# Fitting a nanobody to an Immunity 52 family protein

A leucine in a loop of the target, an Immunity 52 family protein from Enterobacterales, sits among the aromatic rings of a 124-residue nanobody. We follow mutations of that binder round by round, comparing each variant with the running best. All structures and outcomes here come from computation, not from measurement.

Target sequence: MALFFDCSHISIDSNGYNLFGRNVFPDRLAVGWMLYIPHIVLTELIPEAARVVPVMDGDNQKGTIIVSTEEIFDGNNKEHIGKANDIEIKLLDLGLLPLMTEL

Starting nanobody: DVQLVESGGGLVQPGGSLRLSCAASGRTFGIKYMGWFRQAPGKEREFIGAIVSSNGKAYYAVSEKGRFTISRDNSKNTLYLQMNSLRPEDTAVYYCAAYKSDEDDGEPYPRRYWGQGTLVTVSS

Numbering runs sequentially along each chain, without an antibody scheme. The leucine is target L42, and the rings are binder Y33 in CDR1, F37 and F47 in the framework, and Y99 in CDR3. Nearby, CDR2 meets the target's helical residues K90, D93 and L94.

## Round 1: N55T

Problem: N55 in CDR2 hydrogen-bonds to the backbone and side chain of target D93. What happens with a shorter threonine?

Solution: The rank hardly moves, and N55 stays. T55 only grazes D93, and binder S54 and Y59 also lose hydrogen bonds, which suggests that this polar network contributes little.

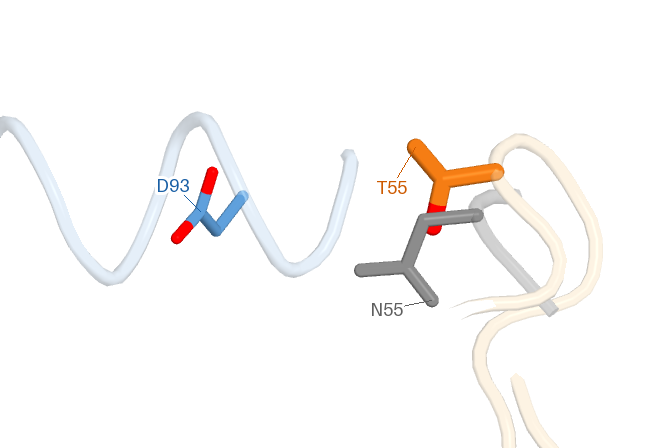
N55T beside target D93, with the old side chain gray, the new one orange and the target blue. Only one of the repeated predictions is pictured each time, with dashes for its possible hydrogen bonds; only those that persist from model to model count as bonds in the text.

## Round 2: Y33R+Y59F+Y109H

Problem: Y33 hydrogen-bonds to the backbone of target I40 and L42. Y59 in CDR2 lies against target L45, K90 and L94 and bonds to D93, while Y109 in CDR3 bonds to target D57. How does replacing these tyrosines play out?

Solution: The variant ranks far lower and cannot be placed reliably. Charge beside the target's leucines may be costly, but no mutation can be singled out.

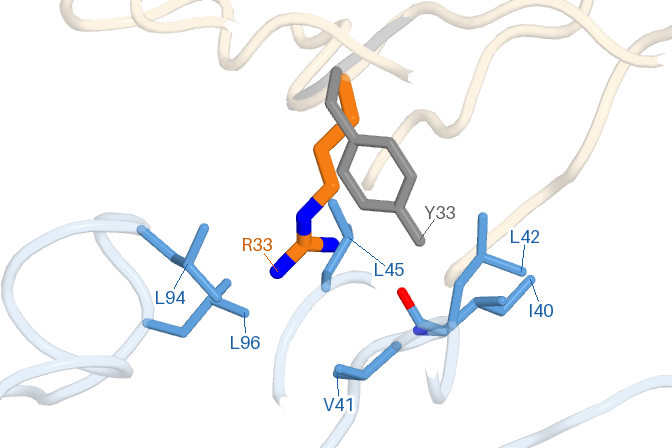
Y33R overlaid on the earlier pose, near target I40, L42 and L45.

## Round 3: P110M

Problem: P110 in CDR3 nestles against target H39, I40 and K62. Does methionine suit that spot?

Solution: It ranks far lower, with no dependable binding geometry. Proline's compact ring restricts the backbone and may hold the loop in a shape that fits.

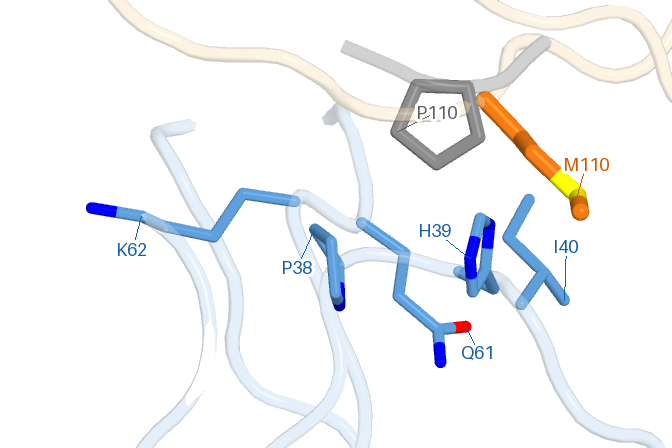
P110M with target H39, I40 and K62.

## Round 4: Y59H+Y99V

Problem: Y59 covers target L45, K90 and L94, and Y99 covers target I40 and L42. What do smaller side chains do?

Solution: The pair ranks far lower, and its placement is uncertain. Either mutation could leave hydrophobic surface uncovered.

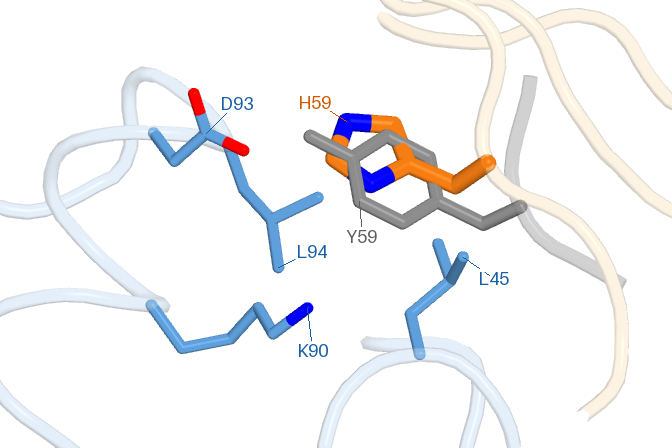
Y59H with target L45, K90, D93 and L94.

## Round 5: F29S+E103Y+P110Y

Problem: F29 in CDR1 and E103 in CDR3 make no steady contact, whereas P110 meets target H39, I40 and K62. How do a serine and two tyrosines fare?

Solution: They rank far lower, and no convincing complex emerges. Losing the proline is a plausible cause given round 3, though the other mutations may contribute.

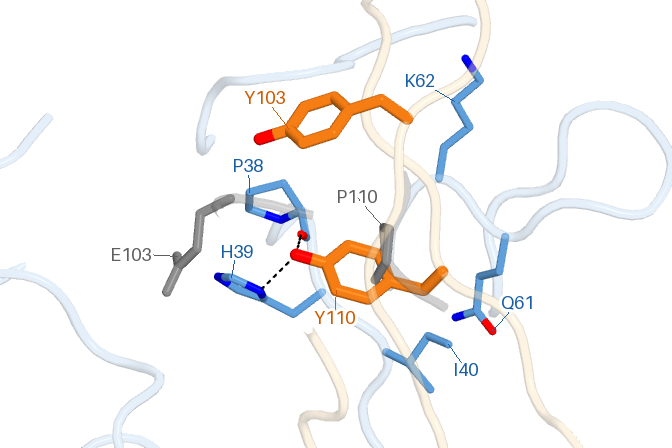
P110Y and E103Y, shown with target H39, I40 and K62.

## Round 6: Y109L

Problem: Y109 rests against target D57, N60 and K62 and hydrogen-bonds to D57. Is leucine a match for these neighbours?

Solution: Leucine ranks far lower, leaving the pose unresolved. This polar patch probably favors a ring with a hydroxyl over a purely aliphatic group.

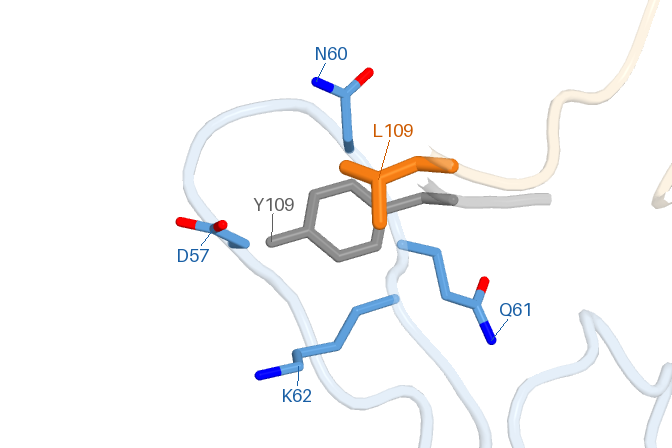
Y109L overlaid on the earlier pose, near target D57, N60 and K62.

## Round 7: K32Y

Problem: K32 in CDR1 just brushes target H39. What difference does an aromatic ring make?

Solution: The two rank about level, so K32 remains. Y32 contacts target H39 and L96 and hydrogen-bonds to the I40 backbone, yet these additions bring no clear predicted benefit.

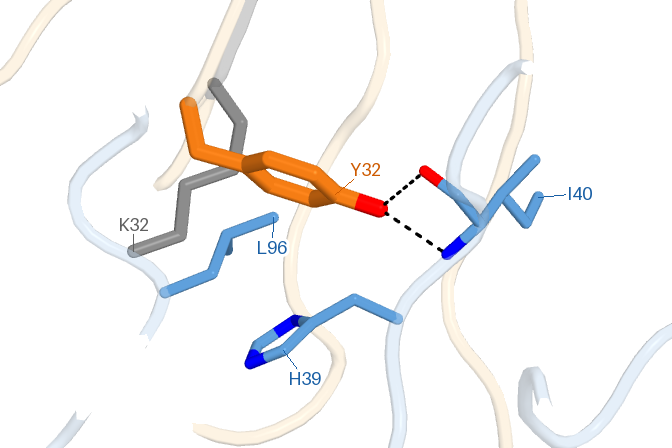
K32Y with target H39, I40 and L96.

## Round 8: R112A

Problem: R112 in CDR3 makes only glancing contact with target I40. What follows from trimming it to alanine?

Solution: The variant ranks higher and becomes the running best. A112 still only skims I40, while binder S54, N55 and Y59 lose hydrogen bonds to target D93 or L94. The contacts do not explain the gain, though removing a bulky charge near a hydrophobic patch may help.

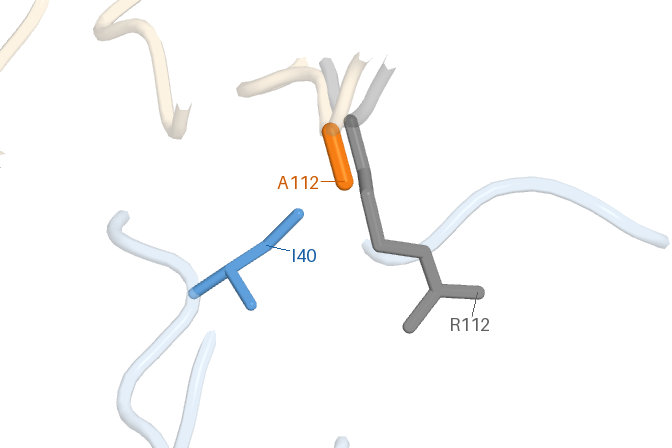
R112A beside target I40.

## Round 9: V52Y

Problem: V52 in CDR2 sits against target L94. How does the much larger tyrosine compare?

Solution: It ranks far lower and has no trustworthy pose. The space beside L94 probably fits valine but is too tight for a ring.

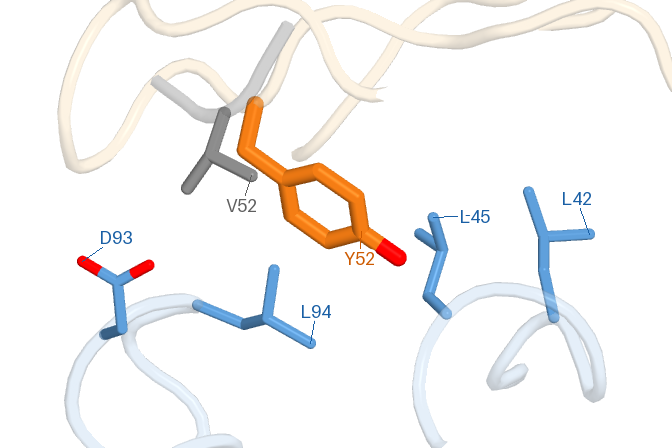
V52Y with target L42, L45, D93 and L94.

## Round 10: M34S+S54I+P108I

Problem: S54 in CDR2 now lightly touches target D93, L94 and G95. M34 in CDR1 and P108 in CDR3 have no steady target partner. What comes of changing them together?

Solution: The combination ranks higher, and all three mutations are carried forward. I54 merely grazes G95, while S34 and I108 make no lasting contact. An effect on loop shape is possible, but the contacts credit none of them.

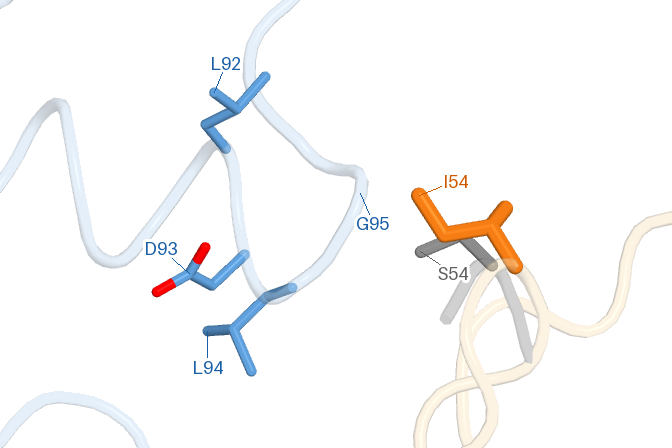
S54I with target D93, L94 and G95.

## Round 11: K32E+I108P

Problem: K32 now leans on target L96, and I108 has no steady contact. What if the charge is reversed and the proline restored?

Solution: The rank is essentially unchanged, and neither mutation is kept. E32 touches and hydrogen-bonds to target H39, while binder S101 loses its bond to that histidine, so one bond may simply replace another. P108 brushes target C7.

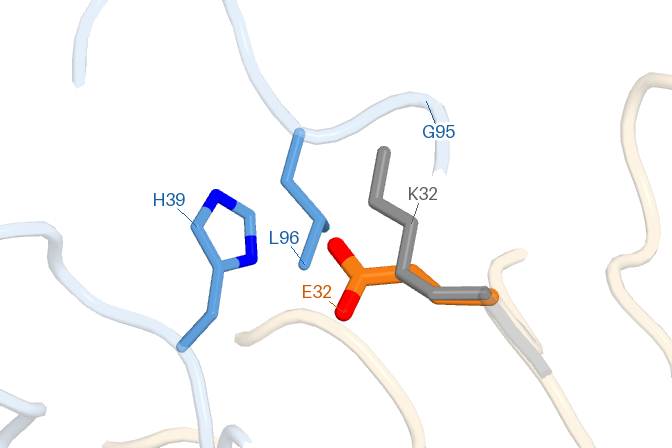
K32E with target H39, G95 and L96.

## Round 12: R111F

Problem: R111 in CDR3 scarcely reaches target I40. Does phenylalanine suit this hydrophobic neighbour?

Solution: The design ranks far lower, with no reliable placement. Arginine's faint contact does not explain this; it may instead support the shape of CDR3.

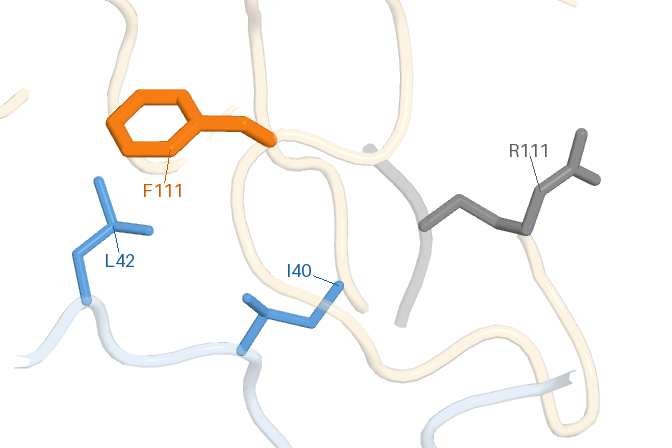
R111F overlaid on the earlier pose, near target I40 and L42.

## Round 13: Y99F

Problem: Y99 presses against target I40 and L42. What does removing its hydroxyl do?

Solution: The variant ranks alongside the running best, which keeps Y99. F99 meets the same residues, suggesting that the ring does the work.

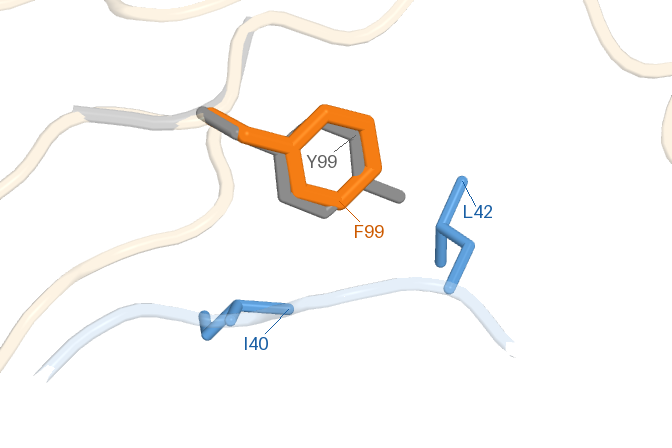
Y99F with target I40 and L42.

## Round 14: I54Y+Y59P+Y99W

Problem: I54 skims target G95, Y59 covers target L45, K90 and L94, and Y99 meets target I40 and L42. How do two larger side chains and a proline fare?

Solution: Together they rank far lower, and the complex is uncertain. Proline may distort CDR2 and uncover the helix, or the new rings may crowd the interface; these effects cannot be separated.

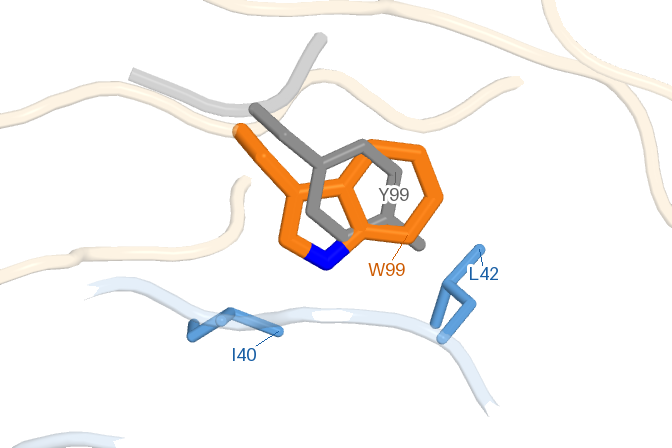
Y99W with target I40 and L42.

## Round 15: A58T+D104Y

Problem: Neither A58 in CDR2 nor D104 in CDR3 steadily touches the target. Does mutating them matter?

Solution: The pair ranks higher and joins the running best. Neither new side chain makes steady contact, but binder K57 gains a salt bridge to target D93, and I108 settles against target P38 and H39. Meanwhile Y109 lets go of target D57 and N60. The loops appear to shift, through either mutation or both.

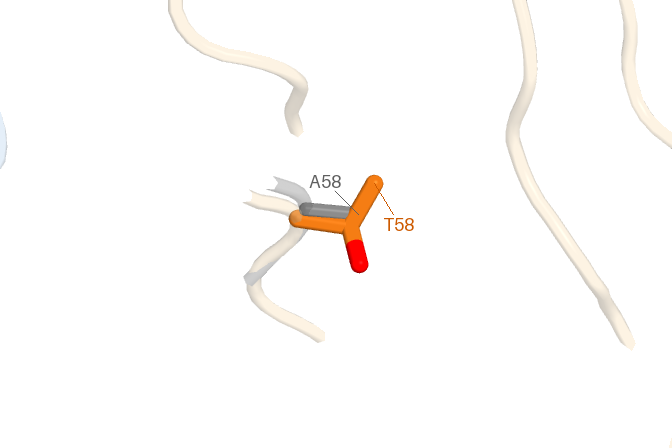
A58T, with no target residue close enough to be drawn.

## Round 16: I108Y+P110K

Problem: I108 and P110 both lie against target P38 and H39, and P110 also meets target I40 and K62. What do tyrosine and lysine bring?

Solution: This variant ranks far lower and is set aside. Y108 only brushes target D57 and N60, K110 has no steady contact, and binder S101 loses its bond to target H39. Proline's loss again looks costly, although I108Y may share the blame.

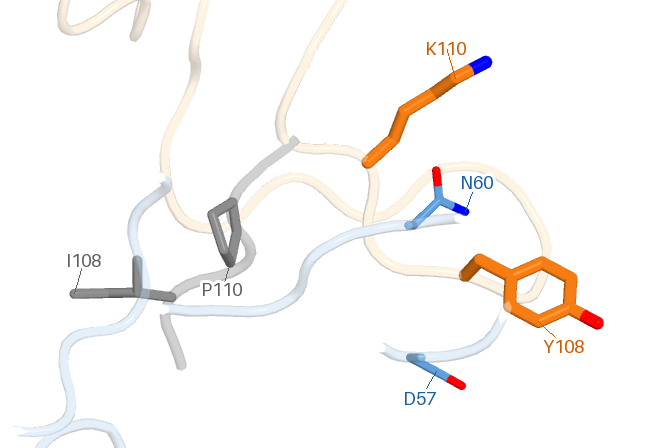
P110K and I108Y with target D57 and N60, the old binder overlaid on the new pose.

## What this target wants

The overall best comes from round 15. It carries M34S+S54I+A58T+D104Y+P108I+R112A, ranks far higher than the start and has a confidently predicted interface.

Final nanobody: DVQLVESGGGLVQPGGSLRLSCAASGRTFGIKYSGWFRQAPGKEREFIGAIVSINGKTYYAVSEKGRFTISRDNSKNTLYLQMNSLRPEDTAVYYCAAYKSDEYDGEIYPRAYWGQGTLVTVSS

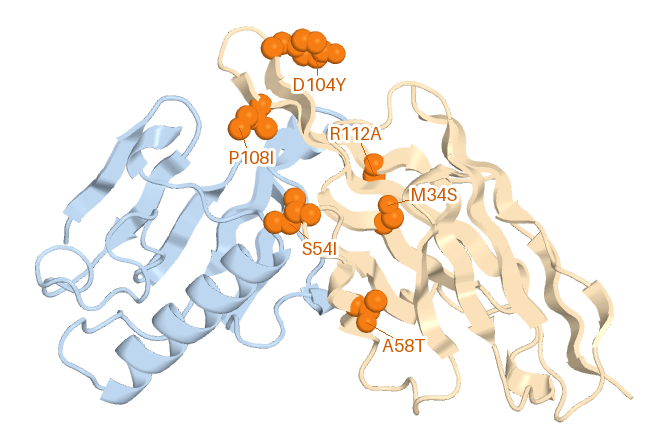
The final complex, with the target pale blue, the binder pale orange and side chains that differ from the start as orange spheres.

The predictions favor aromatic cover for target L42 from binder Y33, F37, F47 and either tyrosine or phenylalanine at 99, with Y33 also bonding to the target backbone. Target L94 takes a small hydrophobic V52 and the ring of Y59. Along target P38 to I40, the favored design presents P110, supported by I108 and a hydrogen bond from S101. The evidence is uneven: F37, F47 and S101 are never mutated, and Y33, Y59 and position 108 change only in combinations.

The predictions disfavor a large ring at binder position 52, leucine at 109, phenylalanine at 111 and every tested variant lacking P110. Hydrogen bonds to target D93 appear dispensable, and extra contacts from binder position 32 bring no clear gain. What they favor is an intact hydrophobic core with adjustments around its edge, such as a small alanine at 112.